Binder mutations at the surface of a Bacteroidota protein-tyrosine-phosphatase

The surface covered by this binder is made mostly of loops, which present aromatic side chains, with charged residues on nearby helices. It belongs to a protein-tyrosine-phosphatase from Bacteroidota, and the binder is a helical miniprotein of 76 residues.

Target sequence: MKTVLMVCLGNICRSPLAEAILRSKIGDRDIKVDSAGTGDFHIGERPDTRAKSIAQKHNVSTEGIFCRQFQESDFDNFDEIYAMDTDNYNKLMDLARNNKDQYKIELILNLIEPGANKSVPDPYYGTQEDFELVFELLDKATDVIIEKYDQEHK

Starting binder sequence: SRRELRERLFEQAKEMKKVLLARFEVKEDFTDEELLDVVDEVMDEHPGYTEPETKYVVYDRLQEKAEERAERERRR

Folding the sequences together gives this model.
Amino acid sequence: MKTVLMVCLGNICRSPLAEAILRSKIGDRDIKVDSAGTGDFHIGERPDTRAKSIAQKHNVSTEGIFCRQFQESDFDNFDEIYAMDTDNYNKLMDLARNNKDQYKIELILNLIEPGANKSVPDPYYGTQEDFELVFELLDKATDVIIEKYDQEHK
Amino acid sequence: SRRELRERLFEQAKEMKKVLLARFEVKEDFTDEELLDVVDEVMDEHPGYTEPETKYVVYDRLQEKAEERAERERRR
Repeated sequence: MKTVLMVCLGNICRSPLAEAILRSKIGDRDIKVDSAGTGDFHIGERPDTRAKSIAQKHNVSTEGIFCRQFQESDFDNFDEIYAMDTDNYNKLMDLARNNKDQYKIELILNLIEPGANKSVPDPYYGTQEDFELVFELLDKATDVIIEKYDQEHK
Repeated sequence: SRRELRERLFEQAKEMKKVLLARFEVKEDFTDEELLDVVDEVMDEHPGYTEPETKYVVYDRLQEKAEERAERERRR
């Protein structure tokens, strides 16, 4: 079982989309995916309606996703933790207890462009075009997660 | 500084309100005083928040106000 956690600030836009997109690609693979937020603003809420809308446009379901805050036990329960932006990354690094926890944390766009340390922009403040861009970036990044899994399990 | 953060958030709030007014089709604009009041309230309520966290809450609160205005404008 490979366990993957997607993390952003609010857990209503970026990380729910990343979770939903990866979940749509898993198929029969032994992968579990979840998401969480570094903030506490929307705990218990469903994803932002704009995020649901863009996912639906691409035939990706966000059903069953509810906002929750990242917690220390997530370092124990997840193998790979993907931060959406550098602020998320830095917050997770501050919460990490040791080097083992730190090694689990990565910027999700480094999957596409290793070492570039680029961030997925927060579409919360923007328009539908911003959500489209975020979807495209996360679609590419989650493809890399699947490809890596398949290479490791051949 | 607090003053520098407040000024940055105020300038961001001016851009935020444009997006919100268009999105919710609100005709009644926010005044500079109204935007500053929101910024001040959020900063006072959450003194330990980082700038990104504070920005997030400012937008969230402005969104609530825009939605309220949209509802009132529909009812006449």

All structures and outcomes here are computed rather than measured, with each effect judged by comparing predicted interfaces. Every mutant is made from the best design so far, initially the starting binder, and compared with it. Mutations are always in the binder, and target residues are identified as such.

1. Binder R23, on helix 1, rests against the similarly charged target R50, while K55, on helix 3, lies against target Y125. What happens with R23→Y and K55→V?

Prediction: The mutant is expected to be a much weaker binder. It cannot be placed reliably on the target, so its new contacts are unknown. Any relief from charge repulsion seems to be outweighed, perhaps because a short, branched valine cannot cover a tyrosine ring as lysine does.

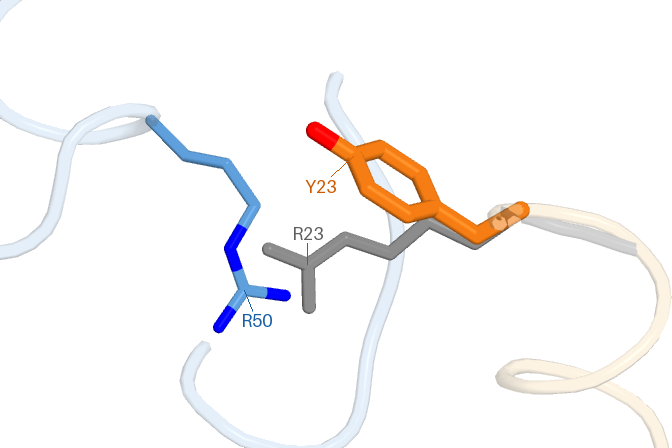
R23→Y is laid onto the starting pose near target R50, with the old side chain gray, the new one orange and the target's residues blue. Here and below, any dashes link polar atoms that lie close in one sampled model; only those that persist from model to model count as bonds in the text.

2. On helix 3, Y59 contacts target Y124 and Y125 and hydrogen-bonds to the backbone of the former. D60 also hydrogen-bonds to target Y124. How do Y59→F and D60→S fare?

Prediction: The ranking is essentially unchanged, and the mutations are not kept. F59 still lies against both tyrosines without the hydrogen bond, and S60 only grazes target Y124. Binder R23 trades its packing against target R50 for a hydrogen bond to the backbone of target G126. The original hydrogen bonds may be dispensable, or this new one may compensate.

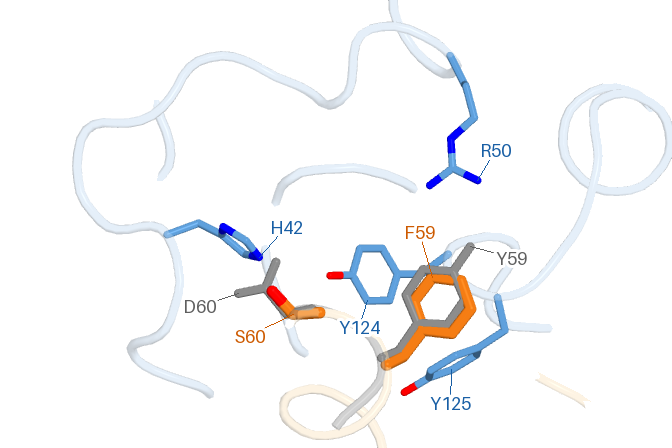
Y59→F and D60→S are shown with target H42, R50, Y124 and Y125.

3. E53, on helix 3, touches target F41. A turn away, Y56 nestles among target L9, G10, F41, H42 and Y124, hydrogen-bonding to target H42 and the backbone of target Y125. What follows from E53→D and Y56→L?

Prediction: This pair is expected to hurt greatly, and no dependable binding arrangement emerges. Leucine lacks both a flat ring and a polar group, which may make it a poor fit for this site, although the shorter acid at 53 could also be responsible.

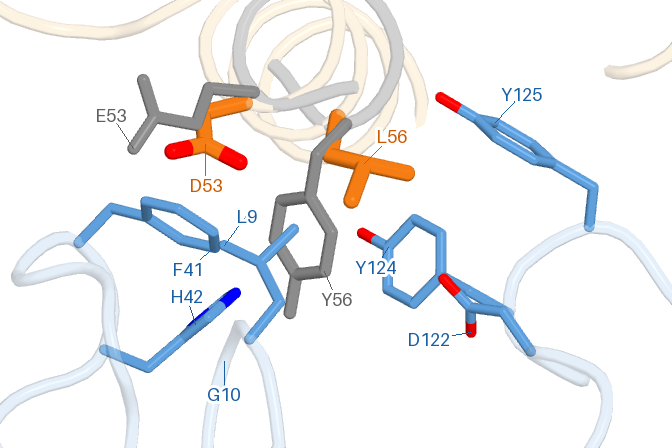
Y56→L and E53→D appear among target residues including L9, F41, H42 and Y124.

4. K55 and Y59 both lean on target Y125 from helix 3, and Y59 also engages target Y124. What is the effect of K55→F with Y59→K?

Prediction: The mutant is predicted to bind more weakly, and its position on the target is uncertain. The pair still supplies a ring and a lysine, in reversed order, which suggests that where each sits along the helix matters.

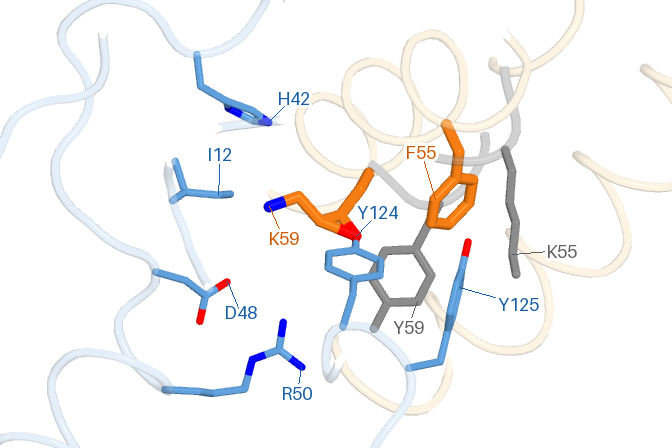
Y59→K and K55→F are drawn with target residues including R50, Y124 and Y125.

5. R23 sits against target R50, and D60 hydrogen-bonds to target Y124. How does the design respond to R23→Q and D60→E?

Prediction: It ranks lower, with a placement too doubtful to read contacts from. Glutamine removes the positive charge near target R50 but also shortens the side chain, and glutamate may carry the acid beyond its hydrogen-bonding position. Either could account for the loss.

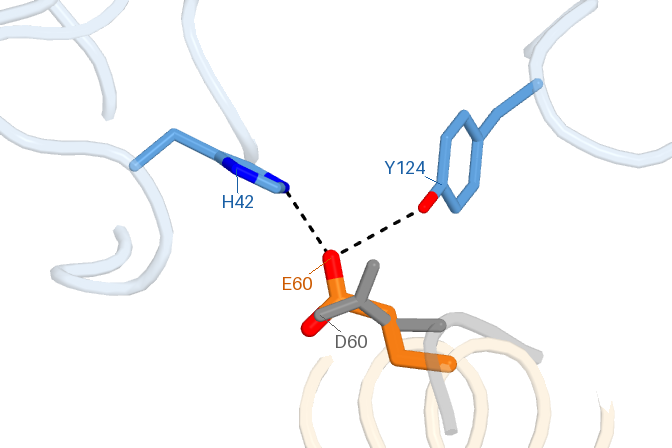
D60→E is shown beside target H42 and Y124.

6. R23→K and E53→D both preserve charge, at positions that touch target R50 and F41 respectively. Where does this mutant rank?

Prediction: It ranks far lower than the best design so far, and the binder finds no convincing position. Charge alone appears insufficient at one or both sites. Both mutants containing D53 fall steeply, hinting that reach matters there, though neither isolates that mutation.

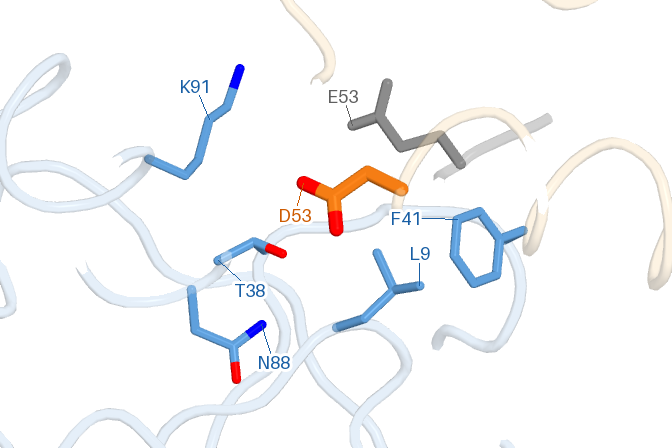
E53→D is seen with target L9, T38, F41, N88 and K91.

7. E53 lies against target F41, and Y59 against target Y124 and Y125. What comes of combining E53→M with Y59→F?

Prediction: Weaker binding is predicted, without a trustworthy model of the complex. Because F59 is tolerated in mutant 2, suspicion falls on methionine, which offers length at 53 but no negative charge. That remains an inference, since F59 has a different partner in each mutant.

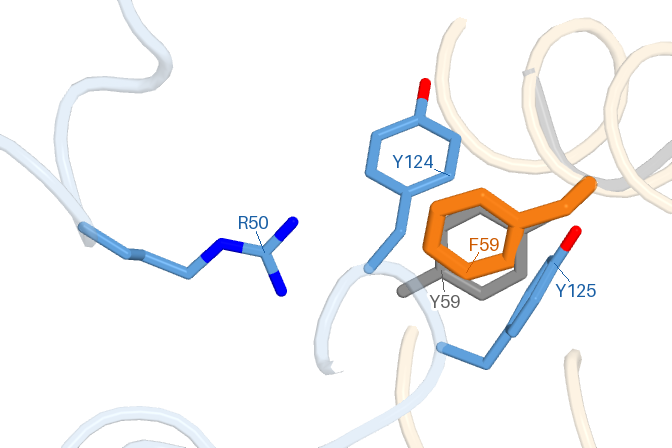
Y59→F is overlaid on the starting pose, with target R50, Y124 and Y125.

8. Y49, in a binder loop, hydrogen-bonds to target D40 and touches target F41. Y59 rests on target Y124 and Y125. What do Y49→F and Y59→Q do?

Prediction: Together they are expected to hurt badly, leaving the contacts unresolved. Phenylalanine lacks the hydroxyl suited to bonding with target D40, and glutamine has no ring to lay against the target's tyrosines. Both losses may contribute.

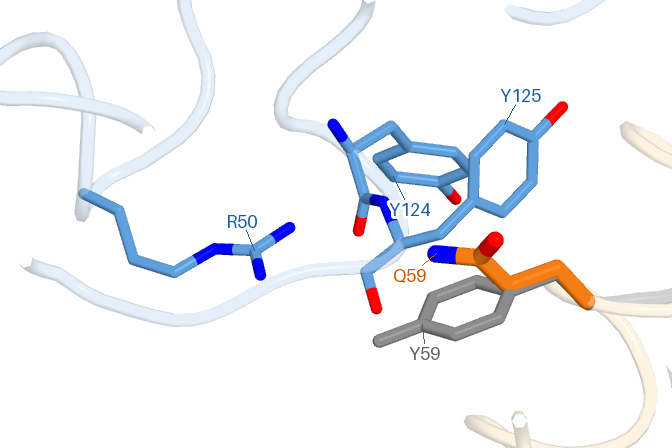
Y59→Q is placed on the starting pose beside target R50, Y124 and Y125.

9. M16 reaches from helix 1 to target Y125, and V57 on helix 3 meets target F41. How do M16→V and V57→I affect the design?

Prediction: A much weaker binder is expected, with no clear placement on the target. Both positions stay hydrophobic, so shape is the likelier problem. Valine may fall short of target Y125, or isoleucine may crowd target F41.

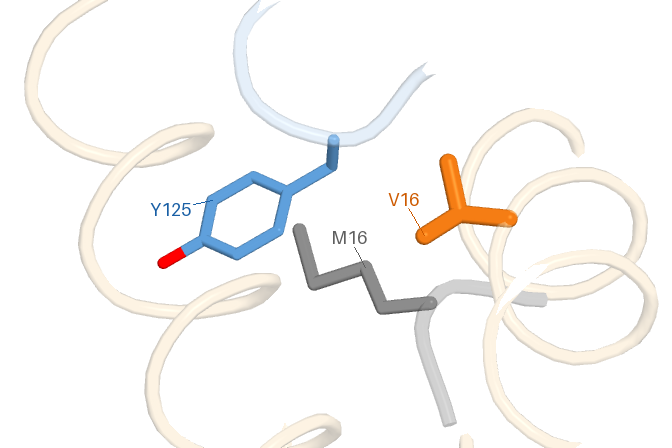
M16→V is shown next to target Y125.

10. Y49 contacts target D40 and F41, while Y59 contacts target Y124 and Y125. What results from Y49→S and Y59→E?

Prediction: The mutant is predicted to bind far more weakly, and its interface cannot be defined with confidence. Neither a small serine nor a charged glutamate offers a broad, flat face, so packing against the target's rings probably suffers.

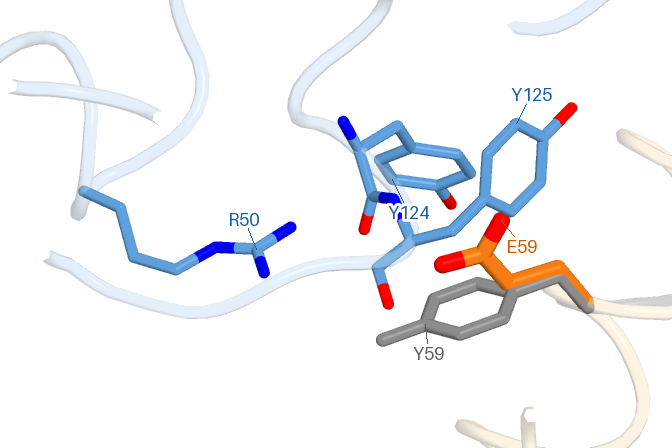
Y59→E is superimposed on the starting pose near target R50, Y124 and Y125.

11. V19, on helix 1, only brushes target Y125 and G126, and D60 hydrogen-bonds to target Y124. Do V19→K and D60→E change the ranking?

Prediction: The mutant ranks lower, and how it would sit on the target is unclear. Glutamate at 60 also accompanies the decline in mutant 5, but a long, charged lysine at 19 could be disruptive too. No reliable contacts are available to decide between them.

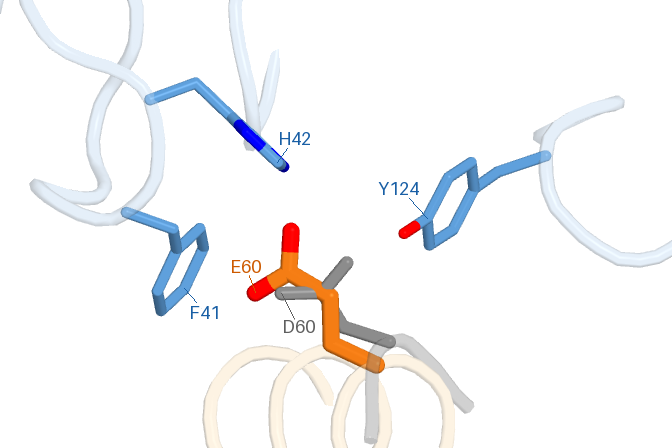
D60→E appears with target F41, H42 and Y124.

12. E53 touches target F41, and D60 bonds to target Y124. What happens when E53→Q and D60→N turn both acids into amides?

Prediction: Binding is expected to be much weaker, and the modelled arrangement is unreliable. Size hardly changes, which points to charge or hydrogen bonding. Since mutant 2 tolerates losing the acid at 60, the charge at 53 is the more plausible requirement.

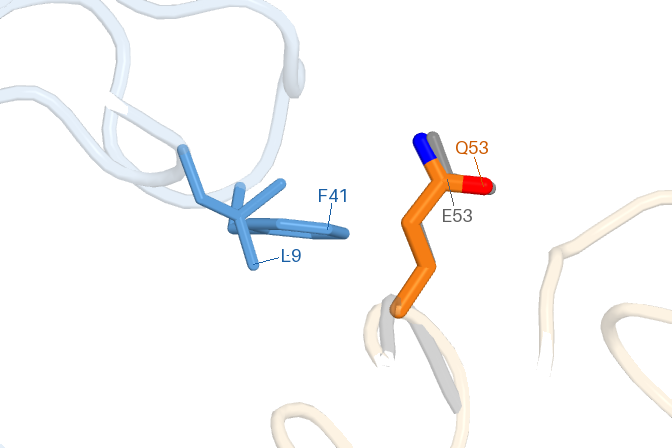
E53→Q is laid onto the starting pose with target L9 and F41.

13. R23 lies against target R50, and Y56 occupies the site lined by target L9, G10, F41, H42 and Y124. How do R23→E and Y56→W fare?

Prediction: The combination is expected to hurt, and it yields no well-defined complex. Glutamate could in principle attract target R50, but no net benefit appears. Tryptophan may be too bulky for its site, or arginine's reach may be missed.

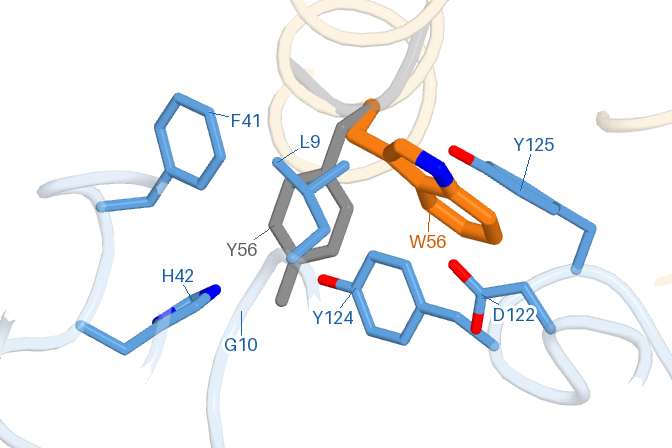
Y56→W is overlaid on the starting pose among target residues including L9, F41, H42 and Y124.

14. Y56 sits between target residues including F41, H42 and Y124, while Y59 lies along target Y124 and Y125. What is the effect of Y56→H with Y59→H?

Prediction: The mutant is predicted to bind much more tightly and becomes the best design so far. H56 keeps the hydrogen bonds to target H42 and the Y125 backbone, and all the earlier packing except that with target G10. H59 stays against both target tyrosines but loses its hydrogen bond. Elsewhere, binder E53 gains a salt bridge with target K91, D60 settles against target Y124, and R23 gives up packing against target R50 to bond with the backbone of target G126. Smaller rings may let helix 3 seat better, though neither histidine can be credited alone.

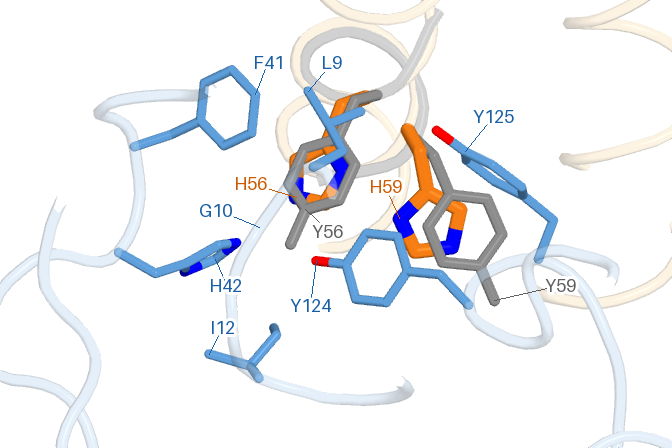
Y56→H and Y59→H are shown with target residues including F41, H42, Y124 and Y125.

15. V38, on helix 2, makes no consistent contact with the target, whereas D60 now both touches and hydrogen-bonds to target Y124. What do V38→A and D60→M bring?

Prediction: This mutant is expected to be a stronger binder, and both mutations are carried forward with the histidines. M60 leaves target Y124 to lie against target F41 and H42, while A38 stays out of the interface. Binder R23 returns to target R50 and loses its bond to target G126. Methionine's nonpolar packing is the likely source of the gain, but an indirect effect of A38 is possible.

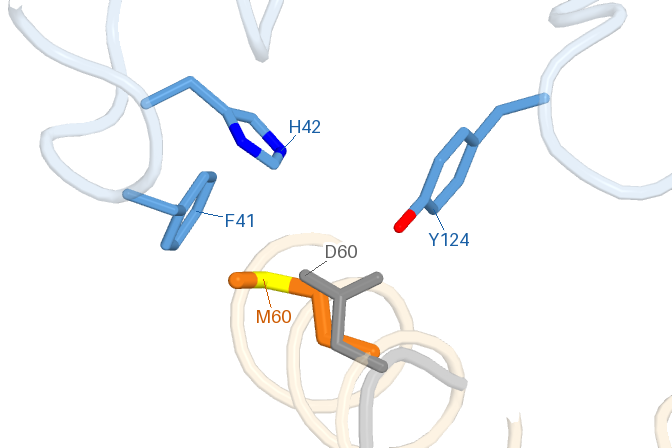
D60→M is drawn with target F41, H42 and Y124.

16. R23 is close against target R50, and M60 rests on target F41 and H42. Where do R23→E and M60→L leave the design?

Prediction: It ranks far lower, so neither mutation is kept. E23 makes no lasting contact with the target, despite a charge opposite to that of target R50. L60 still touches target H42 but loses target F41. Both replacements may lack the reach of the longer side chains they replace.

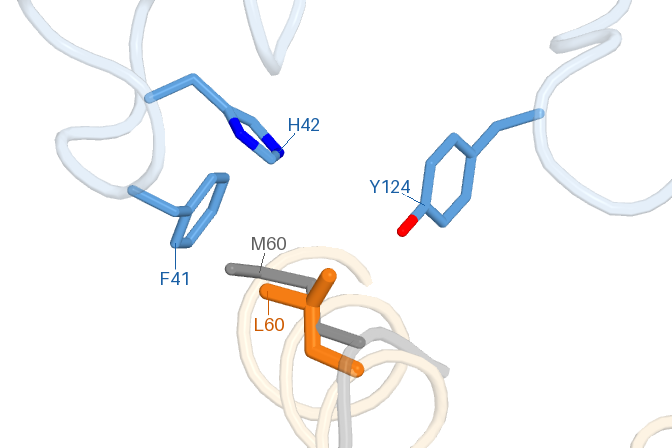
M60→L is seen beside target F41, H42 and Y124.

17. M16 contacts target Y125. H56 fits among target L9, F41, H42 and Y124, with hydrogen bonds to target H42 and the Y125 backbone. What follows from M16→V and H56→W?

Prediction: Much weaker binding is predicted, with no credible placement of the binder, and the pair is dropped. Each mutation also appears in an earlier mutant that ranks lower. That fits crowding at 56, lost reach at 16, or both.

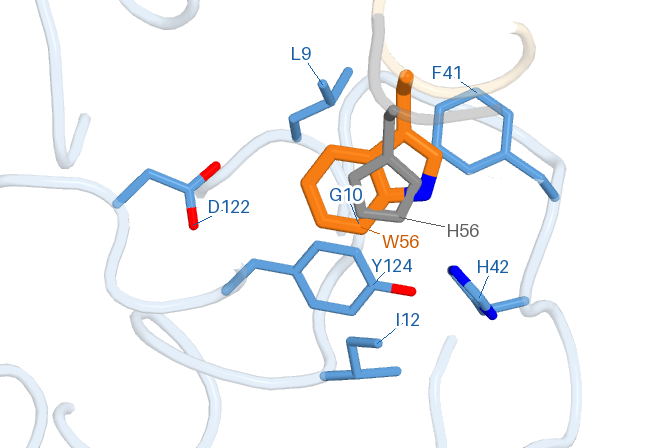
H56→W appears among target residues including L9, F41, H42 and Y124.

The best design overall is mutant 15, which carries V38→A, Y56→H, Y59→H and D60→M. It ranks far higher than the starting binder, and its interface is predicted with confidence.

Final binder sequence: SRRELRERLFEQAKEMKKVLLARFEVKEDFTDEELLDAVDEVMDEHPGYTEPETKHVVHMRLQEKAEERAERERRR

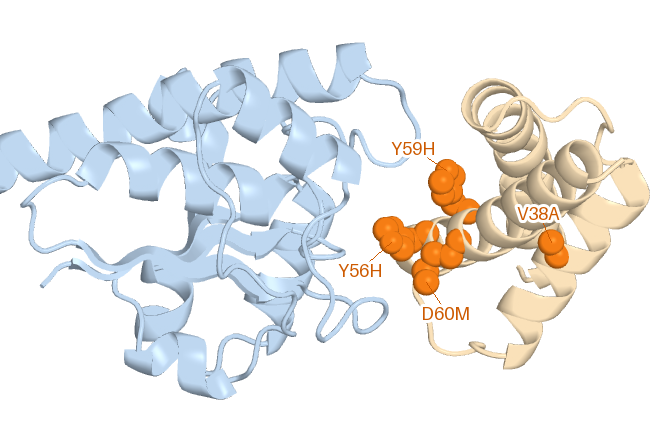
The whole final complex shows the target in pale blue and the binder in pale orange, with the side chains from V38→A, Y56→H, Y59→H and D60→M as orange spheres.

Against this target, the predictions favor a binder whose helix 3 fits closely against the loops bearing target F41, H42, Y124 and Y125. Because the mutations come in pairs, the preferences at single positions are inferred. Binder positions 56 and 59 do best with compact, polar rings, as a pair of histidines. Position 60 suits a flexible, nonpolar methionine that reaches both target F41 and H42. Position 53 favors glutamate, which has the length and charge to touch target F41 and pair with target K91.

Around this core, the favored design keeps M16 and K55 against target Y125, V57 against target F41, P52 against target D87, and Y49 on target D40 and F41. It also keeps R23 beside target R50, since every mutant that replaces it ranks lower despite the apparent charge clash.

The predictions argue against leucine or tryptophan at 56, side chains without a ring at 59, and a shorter or uncharged residue at 53. Valine at 16 and glutamate, asparagine or leucine at 60 likewise appear only in mutants that rank lower. At 59 and 60, a good fit against the target's rings seems to count for more than preserving the original hydrogen bonds.